# Side-chain replacements in a minibinder against a DUF6285 domain-containing protein

The target was a DUF6285 domain-containing protein from Pseudomonadota, possibly one domain of the full protein: MREQPSAPELIQAVADFLRDDALPRLDGLTAFHARVAVSLLEIVRRELELGPEADAQERARLQDLLGNEGGLDALNRELCERIARGEADARTPGLMPHLLRTGLDKLAVDQPGYSTYLRLQQHNLEGEQ

The starting design was an 89-residue minibinder: SEKARRRWQTALALYGLRKILAGARINLLHNIGRFMAARQRVAEQGTEEEYKEEAEAEARLNDAFKILRNTWMTVTDETKAVLEKARAQ

Predicted complex (target, then binder):
Amino acid sequence: MREQPSAPELIQAVADFLRDDALPRLDGLTAFHARVAVSLLEIVRRELELGPEADAQERARLQDLLGNEGGLDALNRELCERIARGEADARTPGLMPHLLRTGLDKLAVDQPGYSTYLRLQQHNLEGEQ
Amino acid sequence: SEKARRRWQTALALYGLRKILAGARINLLHNIGRFMAARQRVAEQGTEEEYKEEAEAEARLNDAFKILRNTWMTVTDETKAVLEKARAQ
């Protein structure tokens, strides 16, 4: 059972109040700091909403790529080591799509507008392969 | 005010660290795109110059991956230091 309101919904409500009602009454350095605070809250909200599924998909792709099972940190360390040893590279089947997806998913949390822009550009590259 | 700036120094530092990591990730994504484009040109034409350009793009991609990994490790350590300093204050 999902708790109501959810943590992302509570965070968004606070961010909306700060952005829409509090911020317009602020000026100078205080307004700048409040904008940073809103940005951080929005990042946390998106991480709570998007992160669990993105992490599960990242882990699944890594398990397929590496032929191993494991935790996300261990799988990423193994990938880094294979690349360093020359055992995986840009031509390894599935590696470039995996790195693209992981990067876009991480940016969807941090910079969702830029992530959308990059997805449109990368769609052209991926569709032509 | 100075007092407002000091109160938010931890938040600003953490936000800055997040943006540094995002920058390294953006750099990696750009280099993936450049490599995929160079690989496509090799597939279409396959001249010696295009093979050379693909190899250079691959080297830059490997460097971008190393930068991302090193940046992630640095940001992880710096985040702990910022939070420890804030807790002591």

The site was mostly helical. Binder helix 1 ran from a patch around target H33, V36 and L40, past the acidic E47 and D110, to a largely nonpolar surface formed by M96, L99, L100, G103, L107 and Y114. Binder helix 2 lay against target C80 and I83, near R77, and beside the target loop carrying D89, A90 and R91.

All structures and binding outcomes here were computed, and none was measured. Each step was made on the best design so far and compared with it.

## Step 1: R25->E

Predicted binding was essentially unchanged by R25->E. On binder helix 1, the arginine had rested against target K106. The glutamate instead touched target G103 and hydrogen bonded to its backbone, while binder R18 lost some packing against target D110. Reversing the charge beside a lysine might look attractive, but it brought no net benefit, and R25 stayed.

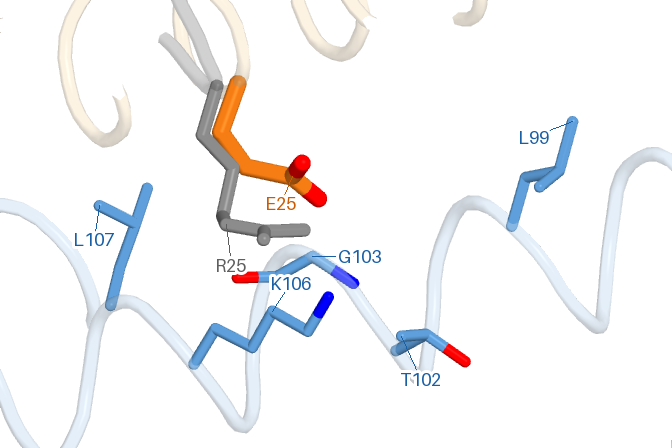
R25->E beside target L99, T102, G103, K106 and L107, with the old side chain in gray, the new one in orange and target residues in blue. The close-ups each come from a single predicted structure, whose polar contacts are dashed; the discussion ignores those that don't recur across predictions.

## Step 2: Y15->F

Y15->F left predicted binding about the same. Either ring at this helix 1 position lay across target V36, S39, L40 and I43. Phenylalanine is tyrosine without the hydroxyl, so that group probably contributed little on this mostly nonpolar patch. The replacement was not kept.

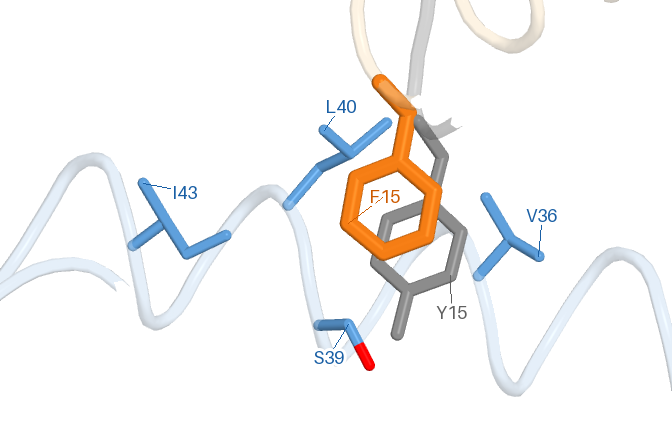
Y15->F with target V36, S39, L40 and I43.

## Step 3: H30->D + F35->M

With H30->D + F35->M, predicted binding was greatly improved. Both positions were on helix 1. The aspartate hydrogen bonded to target Y114, as the histidine had. The methionine kept the phenylalanine's contact with target M96 but gave up target A90. Elsewhere, binder M36 reached target M96 and L125, and binder R69 reached target A84. Binder E54 lost its salt bridge to target R91, and binder E58 was no longer close to the like charge of target D89.

A carboxylate may have been a better partner for the tyrosine hydroxyl, or a flexible methionine may have let the helices settle more comfortably than a rigid ring did. Neither replacement was tried alone, so the credit belonged to the pair. Both were carried forward.

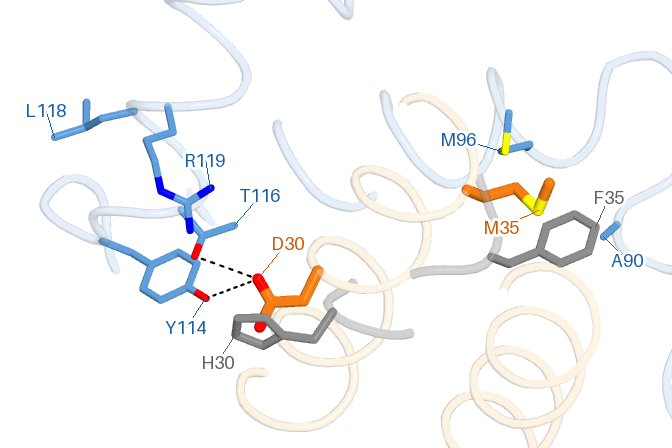
H30->D + F35->M with target A90, M96, Y114, T116, L118 and R119.

## Step 4: A11->D

A11->D made no appreciable difference to predicted binding. The helix 1 alanine had only grazed target L40, whereas the aspartate hydrogen bonded to target H33 and lay against H33 and V36. However, binder W8 lost target A37, binder L12 lost target V36, and binder M36 lost target L125. The new hydrogen bond may have been offset by this lost packing or by the cost of taking a charge partly out of water. A11 stayed.

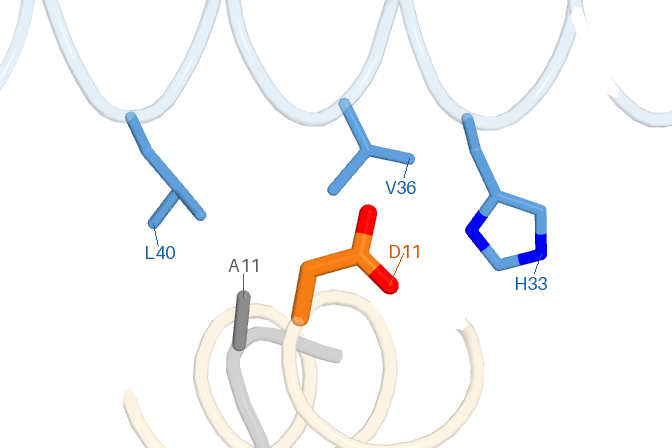
A11->D with target H33, V36 and L40.

## Step 5: W72->D

Predicted binding was sharply reduced by W72->D. The tryptophan on helix 2 had covered target N76, R77 and C80, and the aspartate found no lasting contact. Among other shifts, binder L28 left target L99 and binder D30 lost its hydrogen bond to target Y114.

The broad indole ring probably anchored this end of the interface. A short acid could not replace that surface, even with target R77 nearby as a possible partner. W72 was retained.

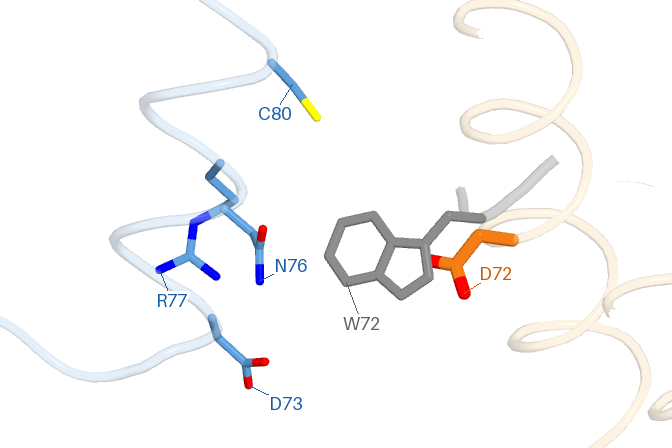
W72->D with target D73, N76, R77 and C80.

## Step 6: D30->L + L61->M

D30->L + L61->M greatly reduced predicted binding. Leucine at binder position 30 could not hydrogen bond to target Y114 and only brushed target L118. On helix 2, the methionine at position 61 met target A90 and M96 just as the leucine had, although binder M36 lost its contact with M96.

The missing hydrogen bond was the most visible explanation, but a cost from L61->M could not be excluded. Neither replacement was kept.

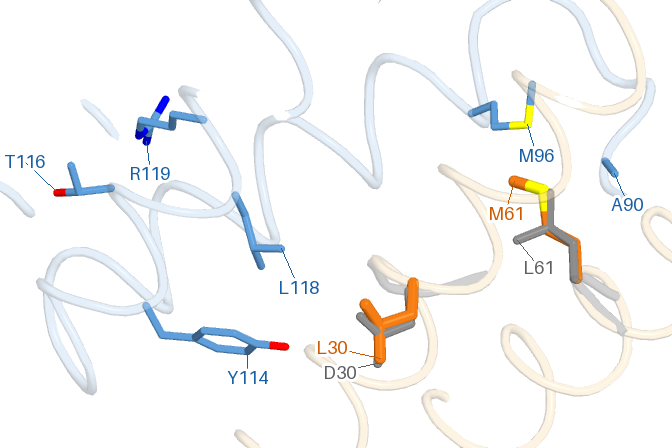
D30->L + L61->M with target A90, M96, Y114, T116, L118 and R119.

## Step 7: K66->R

After K66->R, predicted binding was effectively unchanged. Both side chains made only glancing contact with target I83 from helix 2, and binder M36 lost target L125. Exchanging one long, positive side chain for another at the rim of the interface apparently mattered little, so K66 stayed.

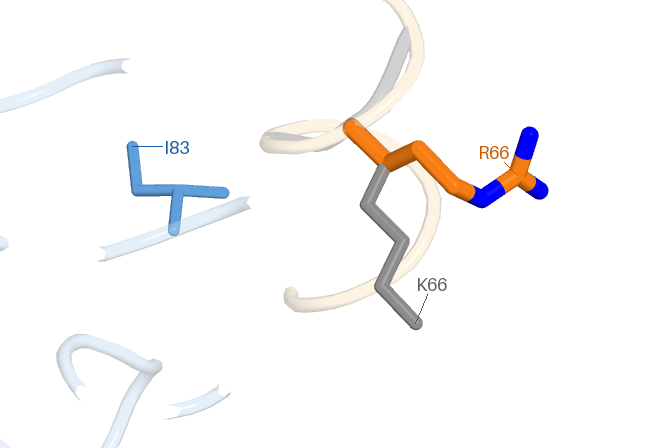
K66->R with target I83.

## Step 8: R25->Y

R25->Y improved predicted binding. Where the arginine had leaned only on target K106, the tyrosine spread over target T102, G103, K106 and L107. Binder R18 also gained contact with target I43, while binder M36 lost target L125.

Glycine has no side chain, so target G103 left a shallow hollow on its helix that a flat ring could plausibly cover. Glutamate had also removed the positive charge at position 25, without benefit, which suggested that the added packing mattered more than relief of repulsion from K106. Y25 joined the best design so far.

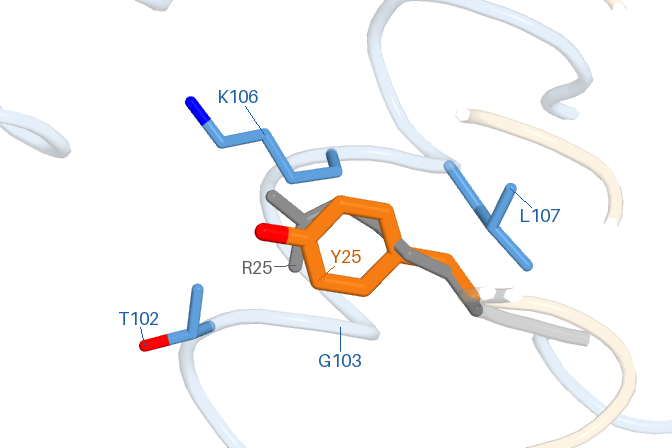
R25->Y with target T102, G103, K106 and L107.

## Step 9: F65->M

Predicted binding held about level with F65->M. The phenylalanine on helix 2 had sat among target I83, D89, A90, L95 and L99, and the methionine reached all of these except I83. A flexible nonpolar chain seemed able to fill this pocket about as well as a ring. F65 remained.

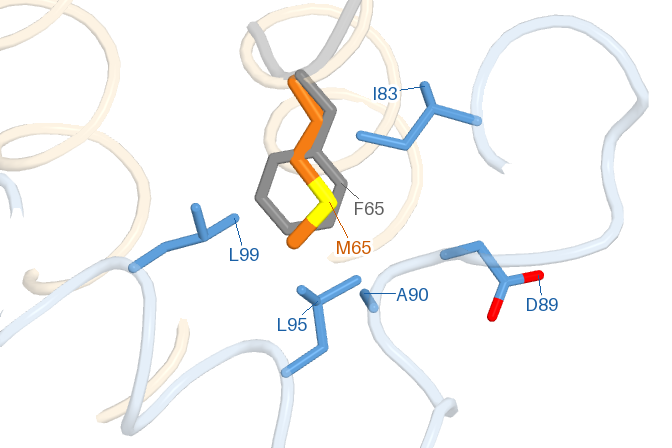
F65->M with target I83, D89, A90, L95 and L99.

## Step 10: L29->Y

With L29->Y, predicted binding was reduced. The helix 1 leucine had fitted against target L100, G103, L104 and L107. The tyrosine kept L100 and L104, gave up G103 and L107, and extended to target L118, hydrogen bonding to its backbone. Its neighbours suffered: binder D30 lost the hydrogen bond to target Y114, and binder I32 lost target L99.

New contacts from binder L68 to target L99 and from binder M73 to target C80 did not compensate. The ring was probably too long for a space that suited leucine, and L29 was retained.

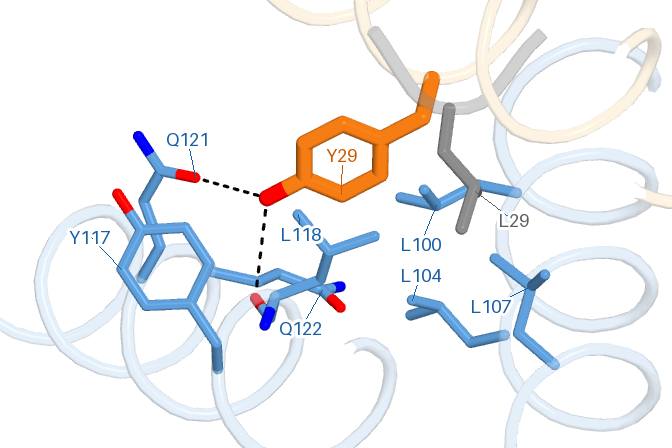
L29->Y with target L100, L104, L107, Y117, L118, Q121 and Q122.

## Step 11: R69->A

Predicted binding was improved by R69->A. The arginine on helix 2 had touched target C80, I83 and A84, and the alanine still met C80 and I83. Around it, binder M73 gained target C80, binder F65 traded target I83 for M96, and binder D77 formed a salt bridge with target R77. Binder R39 lost a hydrogen bond to the backbone of target A90.

Removing a bulky side chain may have let helix 2 seat itself better. Charge could also have played a part, since binder R69 had been near target R77 in the starting design. A69 was carried forward.

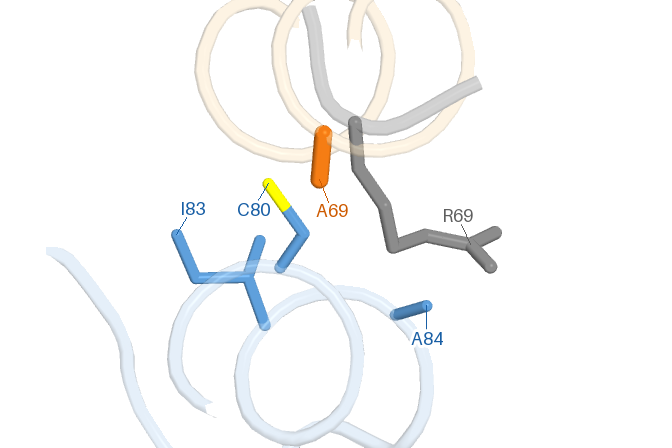
R69->A with target C80, I83 and A84.

## Step 12: E58->Q + A69->P

The pair E58->Q + A69->P reduced predicted binding. Binder E58, on helix 2, had formed a salt bridge with target R91, while the neutral glutamine made no stable contact. The proline kept the alanine's contacts with target C80 and I83. Binder L61 lost its contact with target A90, and binder N62 lost its hydrogen bond to that residue's backbone.

The hold on the target loop thus appeared to loosen. The lost charge could have been responsible, but proline lacks a backbone NH and tends to distort helices, so either replacement might have contributed. Both were dropped.

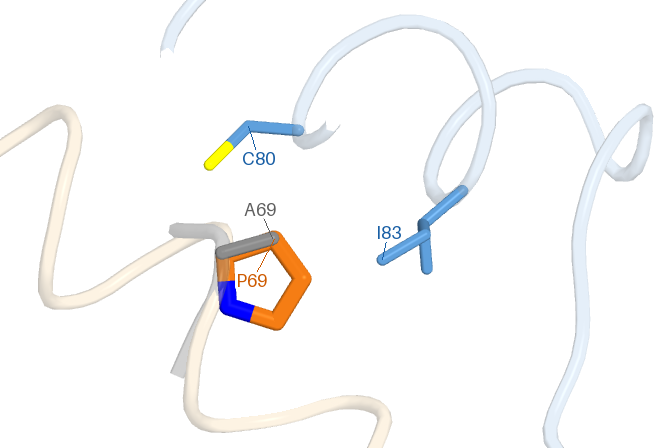
A69->P with target C80 and I83.

## Step 13: Y15->T

Y15->T left predicted binding essentially unchanged. The tyrosine had covered target V36, S39 and L40, and the smaller threonine reached only L40. Further along helix 1, contacts were reshuffled: binder Y25 lost target L107, binder L29 traded target L104 and L118 for L120, and binder D30 gained a hydrogen bond to target T116. Either the ring contributed little or the shifts made up for it. Y15 stayed.

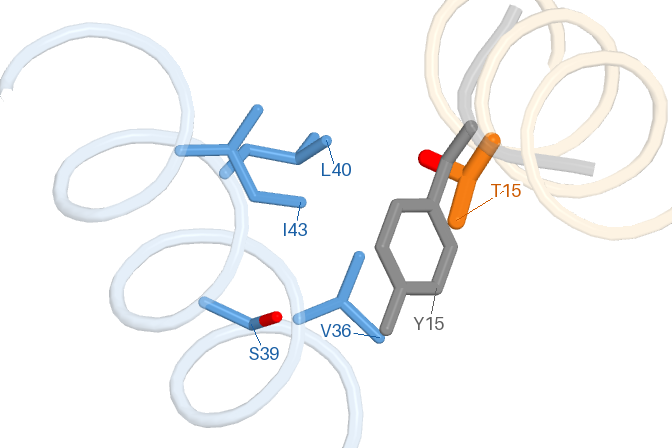
Y15->T with target V36, S39, L40 and I43.

## Step 14: L12->M

There was no real change in predicted binding with L12->M. The helix 1 leucine had touched target H33 and V36, and the methionine touched target F32 and V36. This looked like an even exchange between nonpolar side chains of similar size, and L12 remained.

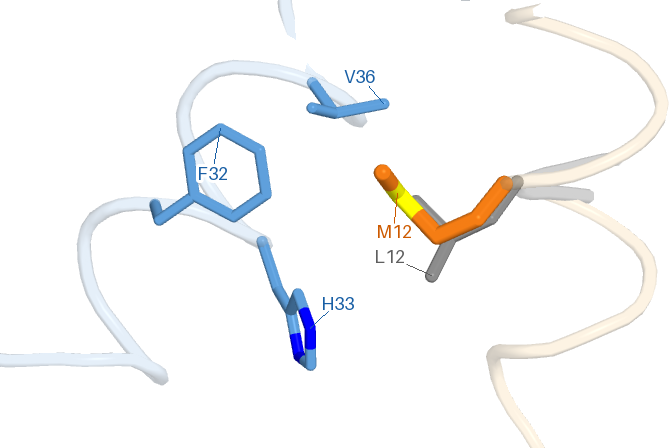
L12->M with target F32, H33 and V36.

## Step 15: Y15->E + L61->F

Predicted binding was reduced with Y15->E + L61->F. The glutamate kept target L40 but lost V36 and S39. The phenylalanine kept target A90 and M96 and added L99. Among other shifts, neighbouring binder F65 lost target A90 and regained I83.

Threonine had lost the same contacts at position 15 without penalty, so the missing ring was an unlikely cause by itself. A charge beside target L40, crowding from the larger residue at binder position 61, or both could have been responsible. Neither replacement was kept.

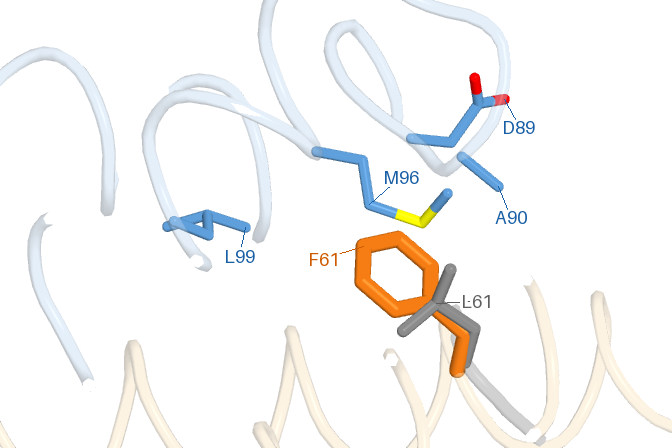
L61->F with target D89, A90, M96 and L99.

## Step 16: F65->Y

F65->Y gave about the same predicted binding. The tyrosine kept target D89, A90, L95 and L99 but lost M96. Binder E58 gained target A90, binder R18 gained packing against target D110, and binder Y25 lost target L107. Together with the earlier methionine, this suggested a pocket that accepted various large, mostly nonpolar side chains. F65 stayed.

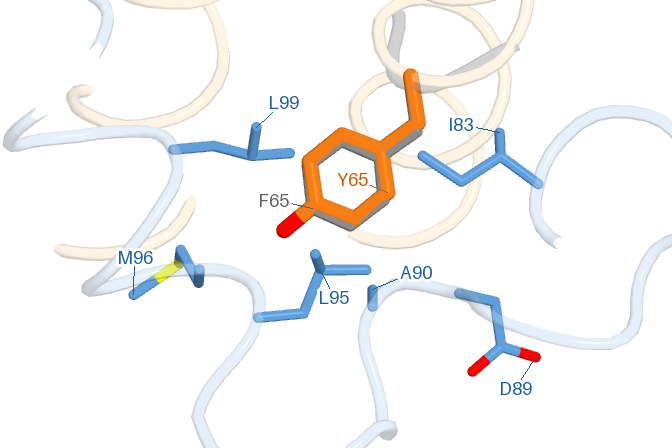
F65->Y with target I83, D89, A90, L95, M96 and L99.

## Step 17: Y15->F

Y15->F, now made on a design carrying Y25, D30, M35 and A69, again left predicted binding practically unchanged. Both rings lay against target V36, S39 and L40. The hydroxyl seemed as dispensable here as in the starting design, and the best design so far kept Y15.

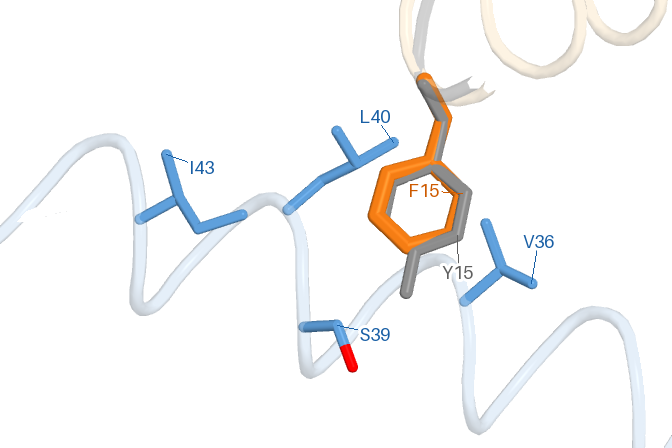
Y15->F with target V36, S39, L40 and I43.

## Step 18: L61->K

L61->K reduced predicted binding. The leucine had contacted target A90 and M96, and the lysine kept only M96. Binder E58 lost its salt bridge to target R91, and binder I32 lost target L100.

As a lone replacement, this tied the effect to position 61. A positive charge was probably unwelcome on this nonpolar spot, and it may also have competed with target R91 for binder E58, one helical turn from the lysine. L61 was retained.

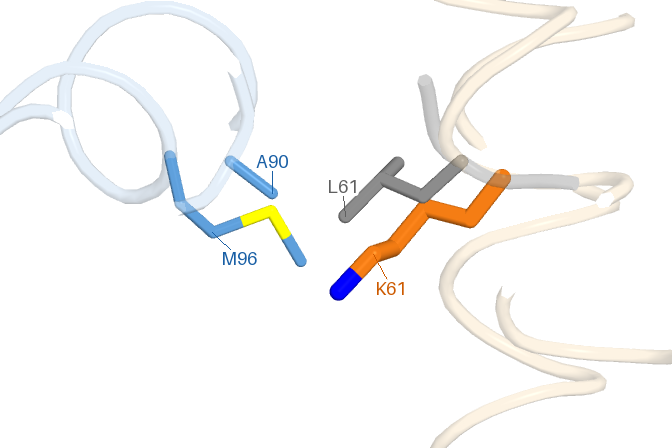
L61->K with target A90 and M96.

## Step 19: W8->V + L61->Y

With W8->V + L61->Y, predicted binding was reduced. The helix 1 tryptophan had hydrogen bonded to target H33 and covered H33, V36 and A37, whereas the valine merely touched H33. The tyrosine at position 61 kept target A90 and M96, but binder F65 lost both and moved onto target I83.

That shift resembled the one seen with phenylalanine at position 61, hinting that a ring there crowded F65. Its cost could not be separated from the loss of the tryptophan, and both replacements were dropped.

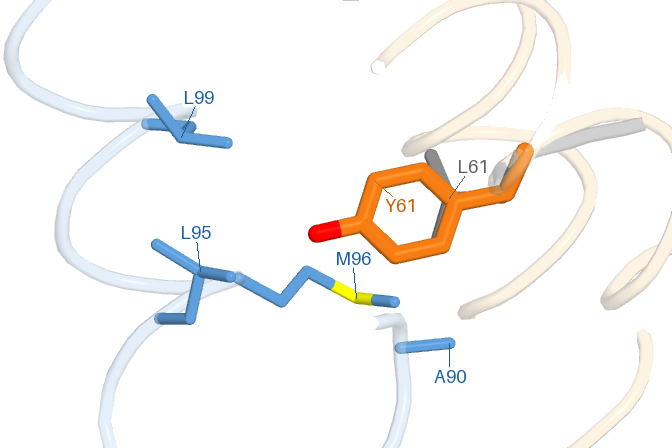
L61->Y with target A90, L95, M96 and L99.

## The resulting design: R25->Y + H30->D + F35->M + R69->A

The best design overall was the one from step 11. Its predicted binding was greatly improved over the start, and its interface was modelled with confidence.

Its sequence was: SEKARRRWQTALALYGLRKILAGAYINLLDNIGRMMAARQRVAEQGTEEEYKEEAEAEARLNDAFKILANTWMTVTDETKAVLEKARAQ

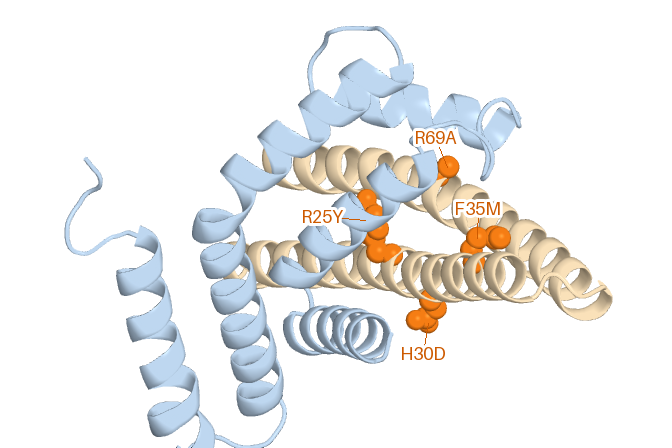
The whole final complex, with the target in pale blue, the binder in pale orange and the side chains that differ from the start as orange spheres.

## What this target wants from a binder

On binder helix 1, the predictions favored tyrosine at position 25 over target G103 and K106, ahead of either charged residue tried. They favored leucine over tyrosine at position 29, against target L100 and L104. The largest gain came from aspartate at 30 together with methionine at 35, facing target Y114 and M96 respectively. Every variant that lost the hydrogen bond to Y114 had reduced predicted binding, although each also changed other contacts.

On binder helix 2, the predictions favored a broad tryptophan at 72 over target N76, R77 and C80, a small alanine at 69 against target C80 and I83, and leucine at 61 against target A90 and M96. The salt bridge from binder E58 to target R91 also looked worth keeping, as did helix 1 residue W8 against target H33, though both were changed only in pairs. Binder R18 bridged target E47 and D110 but was never replaced, so its importance was untested.

Other binder positions were more forgiving. Position 65 accepted methionine or tyrosine, 15 accepted phenylalanine or threonine, and the replacements at 11, 12 and 66 made little difference.

The predictions argued most directly against aspartate at binder position 72, tyrosine at 29 and lysine at 61. With less certainty, they also disfavored leucine at 30, proline at 69, glutamate at 15 and rings at 61. Overall, they favored side chains sized to their patch of the target, and an added hydrogen bond did not by itself improve predicted binding.